# Substitutions in a nanobody directed at an *Araneus ventricosus* protein

The target was an endonuclease/exonuclease/phosphatase domain-containing protein from *Araneus ventricosus*.

Target sequence: MALKIVSWNCHGLQTQKEDIESIINKFQPICLGLQETYLKPHLSAKFKNYITQRNDFQHGSRASGGVACLTSWQMPSKPILLNTQLQADAIQIQLGSRITVCYLYLPPRDHIEQRHLDELIRQLPSPFFLQGDLNGHNSLG

Starting nanobody (VHH, numbered sequentially): QVQLQESGGGLVQAGGSLRLSCAVSGILVSKNIMYWYRQAPGKQRELVAIILRKGFTVYADSAKGRFTISRDNTKNTVYLQMDNLKPEDTAVYYCNAFVDGRDYWGQGTQVTVSS

All structures and changes in binding were computed predictions, and none was checked by experiment.

## Step 1. I33T

Binder I33, in CDR1, rested against target D19 and I23 and was replaced by threonine. The variant was predicted to fall far short of the starting design, which served as the first reference. No reliable binding pose emerged. The smaller, polar threonine probably covered target I23 less well.

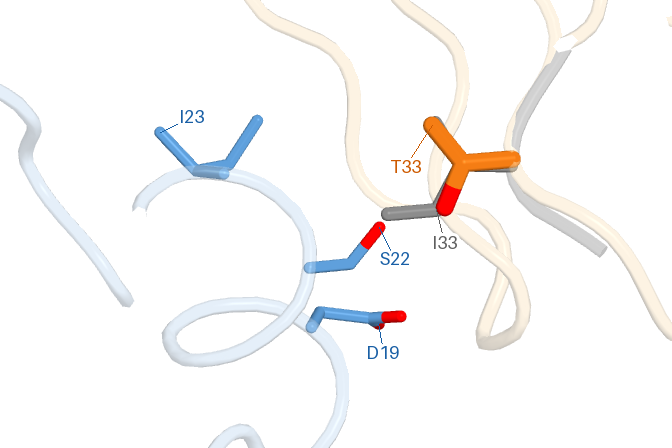
I33T beside target D19, S22 and I23, with the old side chain gray, the new one orange and target residues blue. In every panel, a dashed line is a polar contact in that particular model; the text follows the consensus of the predictions, so the two can differ.

## Step 2. N96D and F98R

In the binder's CDR3, N96 hydrogen-bonded to target K26, and F98 lay against target N25 and K26. Predicted binding by the N96D/F98R variant trailed the reference by a wide margin, and its placement was uncertain. Aspartate could in principle pair with the lysine and arginine could repel it, but their effects were not separated.

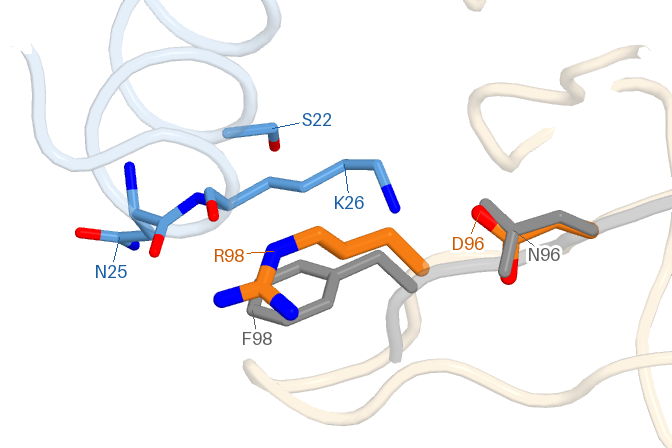
N96D and F98R, overlaid on the earlier pose, near target S22, N25 and K26.

## Step 3. Y35R

Y35R replaced a CDR1 tyrosine that contacted target K26 and F27. Modelling suggested that it rendered the binder far less potent than the reference. The complex could not be modelled with confidence. Arginine likely sacrificed aromatic packing while bringing positive charge close to target K26.

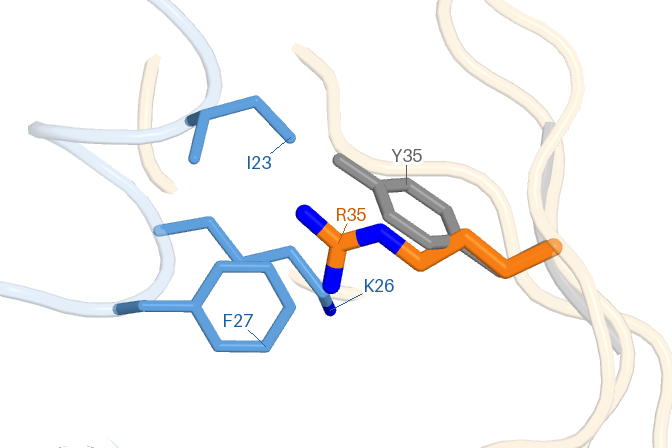
Y35R, overlaid on the earlier pose, near target I23, K26 and F27.

## Step 4. I33Y and R53I

Binder I33 touched target D19 and I23, while R53 in CDR2 formed salt bridges with target E18 and D19 and hydrogen bonds to D19 and S22. With I33Y and R53I in place, the binder was expected to bind much worse than the reference. It found no dependable pose. Crowding by tyrosine, loss of charge pairing, or both could have been responsible.

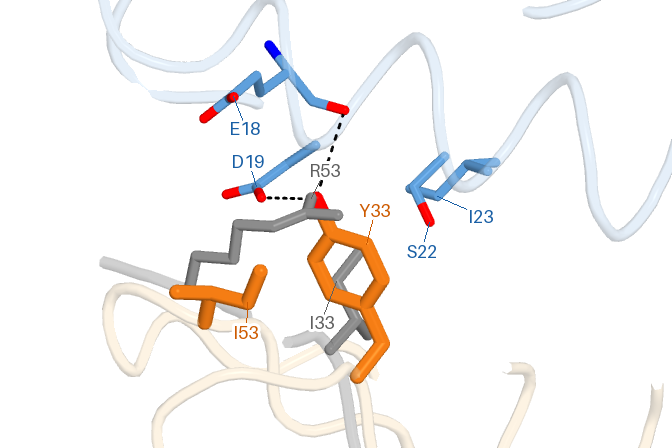
I33Y and R53I with target E18, D19, S22 and I23.

## Step 5. L52I

L52I altered a CDR2 leucine lying against target W8 and D19. The substitution was predicted to be roughly neutral for binding and was not retained. Isoleucine kept both contacts, and binder framework residue Y37 gained contact with target K26. The similarly sized aliphatic side chains appeared interchangeable here.

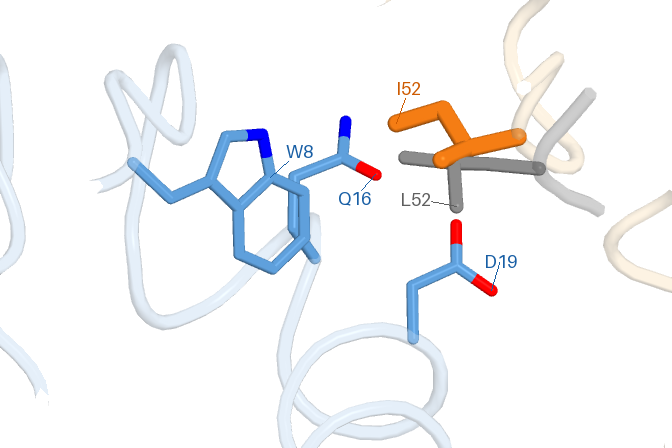
L52I with target W8, Q16 and D19.

## Step 6. I50V, L52N and R53Y

Within CDR2, I50 grazed target I23, L52 contacted target W8 and D19, and R53 paired with target E18 and D19. The binder carrying I50V, L52N and R53Y greatly underperformed the reference in predicted binding, and its orientation was unresolved. Lost salt bridges and reduced nonpolar packing were plausible causes, although no substitution was isolated.

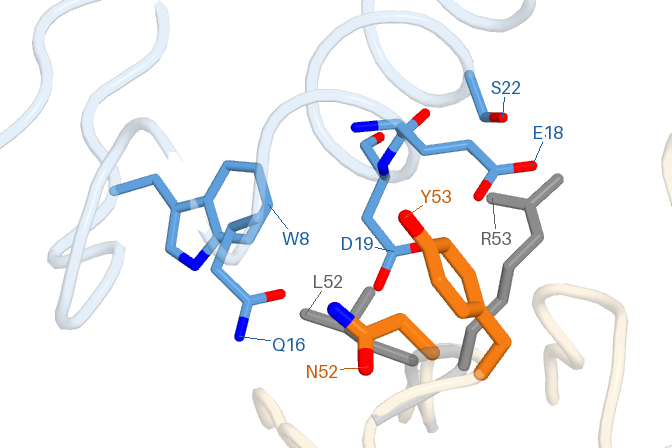
L52N and R53Y, overlaid on the earlier pose, near target W8, E18 and D19.

## Step 7. L52H

Histidine replaced binder L52, the CDR2 neighbor of target W8 and D19. Computed binding by the L52H variant surpassed that of the reference, and it became the new reference. H52 preserved both contacts and added a hydrogen bond to target D19, although binder R53 lost its bond to target S22. The imidazole ring probably suited a site bordered by both an aromatic and an acidic residue.

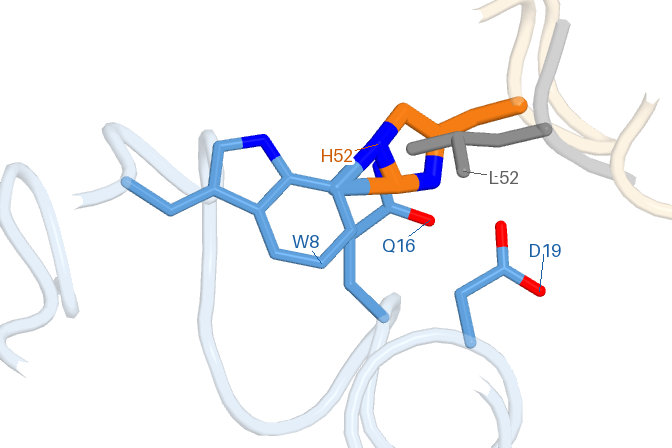
L52H with target W8, Q16 and D19.

## Step 8. Y35W, N96H and F98Y

Binder Y35 contacted target I23, K26 and F27; N96 hydrogen-bonded to target K26; and F98 lay against target N25 and K26. Together, Y35W, N96H and F98Y were predicted to leave the binder much weaker than the reference. No convincing complex resulted. Enlarging all three side chains may have overcrowded the space around target K26.

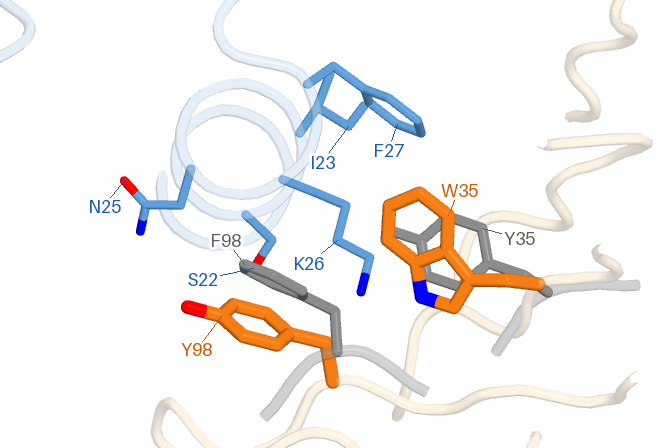
Y35W and F98Y with target I23, N25, K26 and F27.

## Step 9. H52F, F56S and F98Y

Binder H52 touched target W8 and hydrogen-bonded to target D19. F56, also in CDR2, contacted target H11 and Q16, and F98 met target N25 and K26. With H52F, F56S and F98Y in place, the binder was expected to bind better than the reference, and all three were carried forward.

F52 gave up the hydrogen bond but packed against target I23 as well as W8 and D19. S56 traded the former contacts for a hydrogen bond to target W8. Y98 kept its predecessor's packing and hydrogen-bonded to the backbone of target N25. Broader nonpolar contact and the new bonds may each have helped, but their shares were unknown.

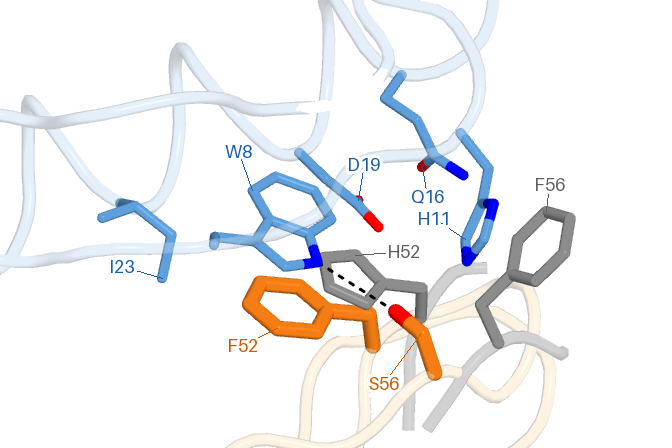
H52F and F56S with target W8, H11, Q16, D19 and I23.

## Step 10. I33H

I33H exchanged the CDR1 isoleucine that sat against target D19 and I23. For predicted binding, the substitution was strongly detrimental relative to the reference, and no trustworthy pose was obtained. Taken with I33T, this suggested that the site preferred isoleucine's nonpolar shape to either a small polar group or a polar ring.

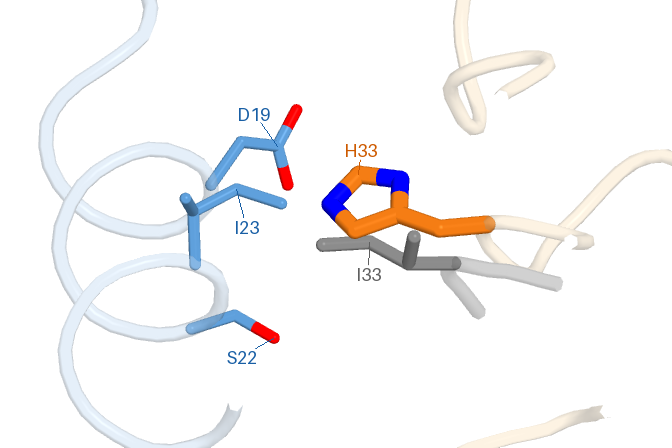
I33H with target D19, S22 and I23.

## Step 11. F52Y and Y98R

Binder F52 contacted target W8, D19 and I23, while Y98 lay against target N25 and K26 and bonded to the N25 backbone. The binder carrying F52Y and Y98R was predicted to perform far below the reference. Its contacts could not be assigned reliably. Arginine near target K26 may have been unfavorable, as suspected in step 2, but a poorly accommodated hydroxyl at binder position 52 was also possible.

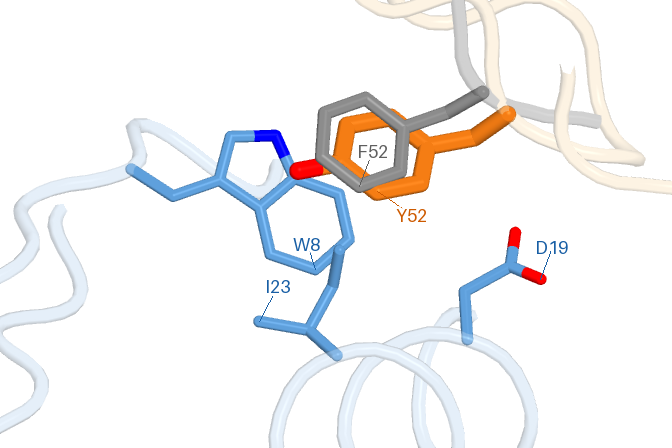
F52Y with target W8, D19 and I23.

## Step 12. I50V, N96F and Y98N

Binder I50 made marginal contact with target I23, N96 bonded to target K26, and Y98 engaged target N25 and K26. Modelled binding by the I50V/N96F/Y98N variant lagged far behind the reference, with no well-defined pose. Reversing the polar and aromatic roles in CDR3 may have disrupted the fit around target K26, though I50V could also have contributed.

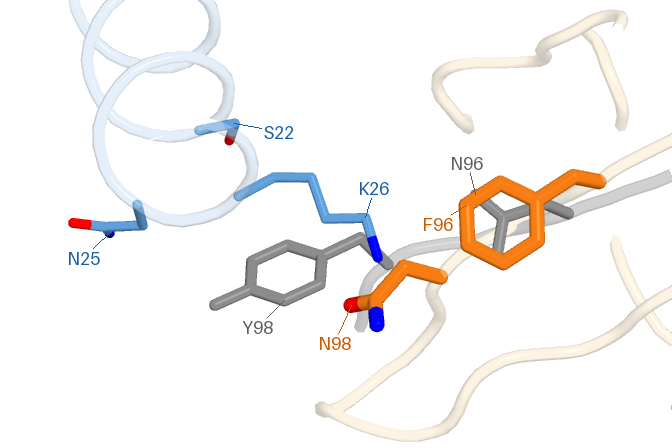
N96F and Y98N with target S22, N25 and K26.

## Step 13. Y35F

Y35F removed the hydroxyl from the CDR1 ring adjoining target K26 and F27. It was predicted to leave the binder about as potent as the reference and was not kept. F35 contacted target I23, K26 and F27; binder K54 gained contact with target Q16, and binder I33 lost contact with target I23. The ring therefore seemed more important than its hydroxyl.

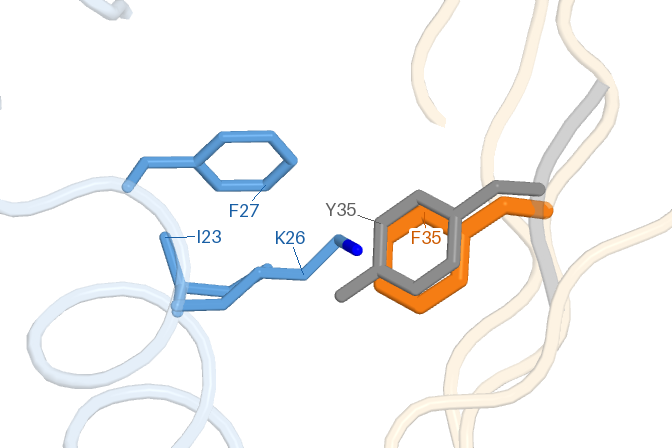
Y35F with target I23, K26 and F27.

## Step 14. D103N

Binder D103, in CDR3, formed a salt bridge with target K26. With D103N in place, binding was expected to resemble that of the reference, which stayed unchanged. N103 hydrogen-bonded to the same lysine, while binder Y37 lost its bond to it. A neutral acceptor apparently sufficed at this position.

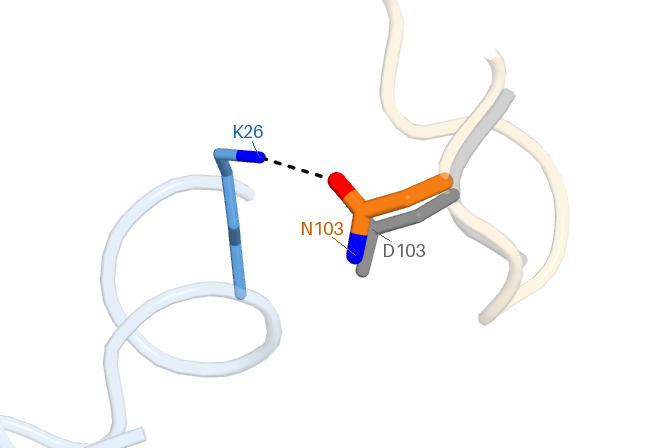
D103N with target K26.

## Step 15. L28T and V58I

Binder L28, in CDR1, had no consistent target contact, whereas V58 in CDR2 touched target W8. Together, L28T and V58I were predicted to benefit binding, and the variant became the reference. T28 likewise made no stable contact, and I58 remained against target W8. The larger isoleucine may have packed more fully, but the unchanged contact partners did not explain the gain, and neither substitution was tested alone.

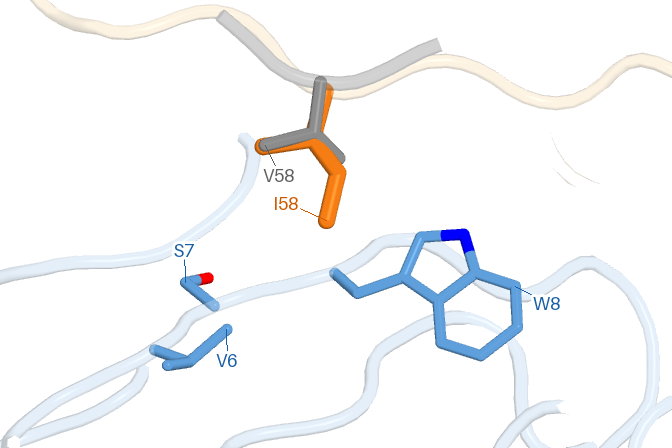
V58I with target V6, S7 and W8.

## Step 16. F52S

F52S replaced the CDR2 ring that spanned target W8, D19 and I23. This binder was predicted to underperform the reference severely. S52 touched target D19 and hydrogen-bonded to target Q16 but no longer reached W8 or I23. Binder K54 gained contact with target Q16, while binder R53 and Y98 lost packing against target E18 and N25, respectively. The new polar bond probably could not compensate for the missing bulk.

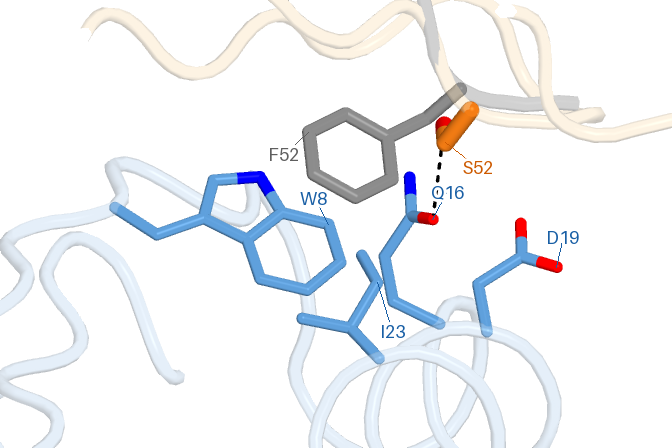
F52S with target W8, Q16, D19 and I23.

## Step 17. Y35Q and Y98Q

Binder Y35 lay against target I23, K26 and F27, and Y98 engaged target N25 and K26. Predicted binding by the Y35Q/Y98Q variant fell far below that of the reference, and the binding mode was uncertain. Flexible glutamines probably lacked the broad packing surfaces of the rings, although either substitution could have dominated.

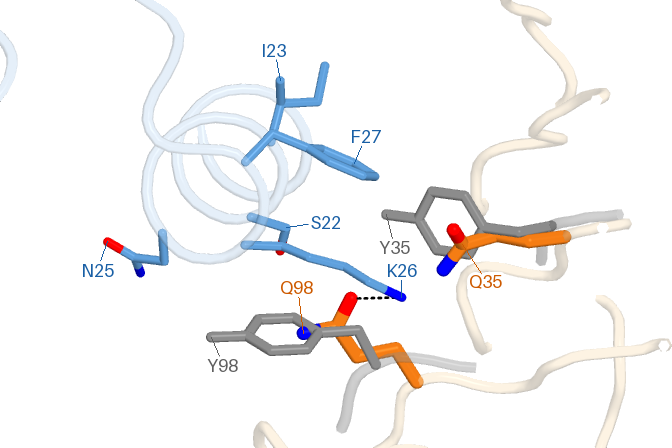
Y35Q and Y98Q with target I23, N25, K26 and F27.

## Final design and target preferences

The best design came from step 15. It differed from the start by L28T, L52F, F56S, V58I and F98Y, and was predicted to bind far better, with a confidently modelled interface.

Final sequence: QVQLQESGGGLVQAGGSLRLSCAVSGITVSKNIMYWYRQAPGKQRELVAIIFRKGSTIYADSAKGRFTISRDNTKNTVYLQMDNLKPEDTAVYYCNAYVDGRDYWGQGTQVTVSS

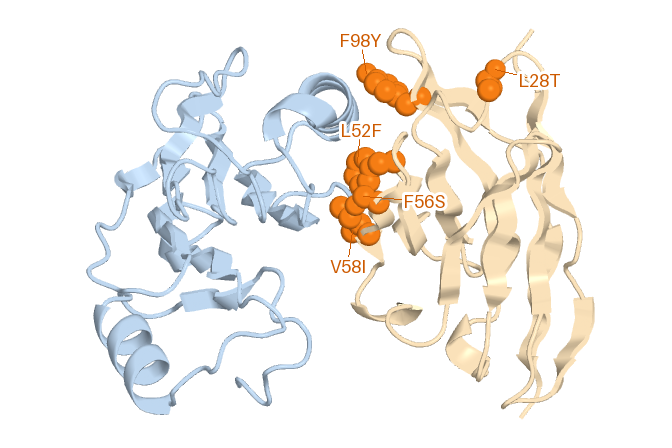
The final complex, with the target pale blue, the binder pale orange and side chains differing from the start as orange spheres.

The predictions favored nonpolar packing against target W8, I23 and F27. On the binder, this meant isoleucine at 33, tyrosine or phenylalanine at 35, and a substantial side chain at 52, where histidine improved on leucine. Binder F52, S56 and I58 surrounded target W8 in the best design, although each arrived alongside other substitutions.

The favored designs also complemented the target's charged helix. Binder R53 paired with target E18 and D19, while binder Y37, N96 and D103 supplied polar partners for target K26, with asparagine also tolerated at 103. An aromatic residue at binder position 98 covered target N25 and K26.

The predictions argued most directly against threonine or histidine at binder position 33, arginine at 35 and serine at 52. They also disfavored every combination that replaced binder R53 or N96 or removed the ring at 98, although those changes were never examined alone.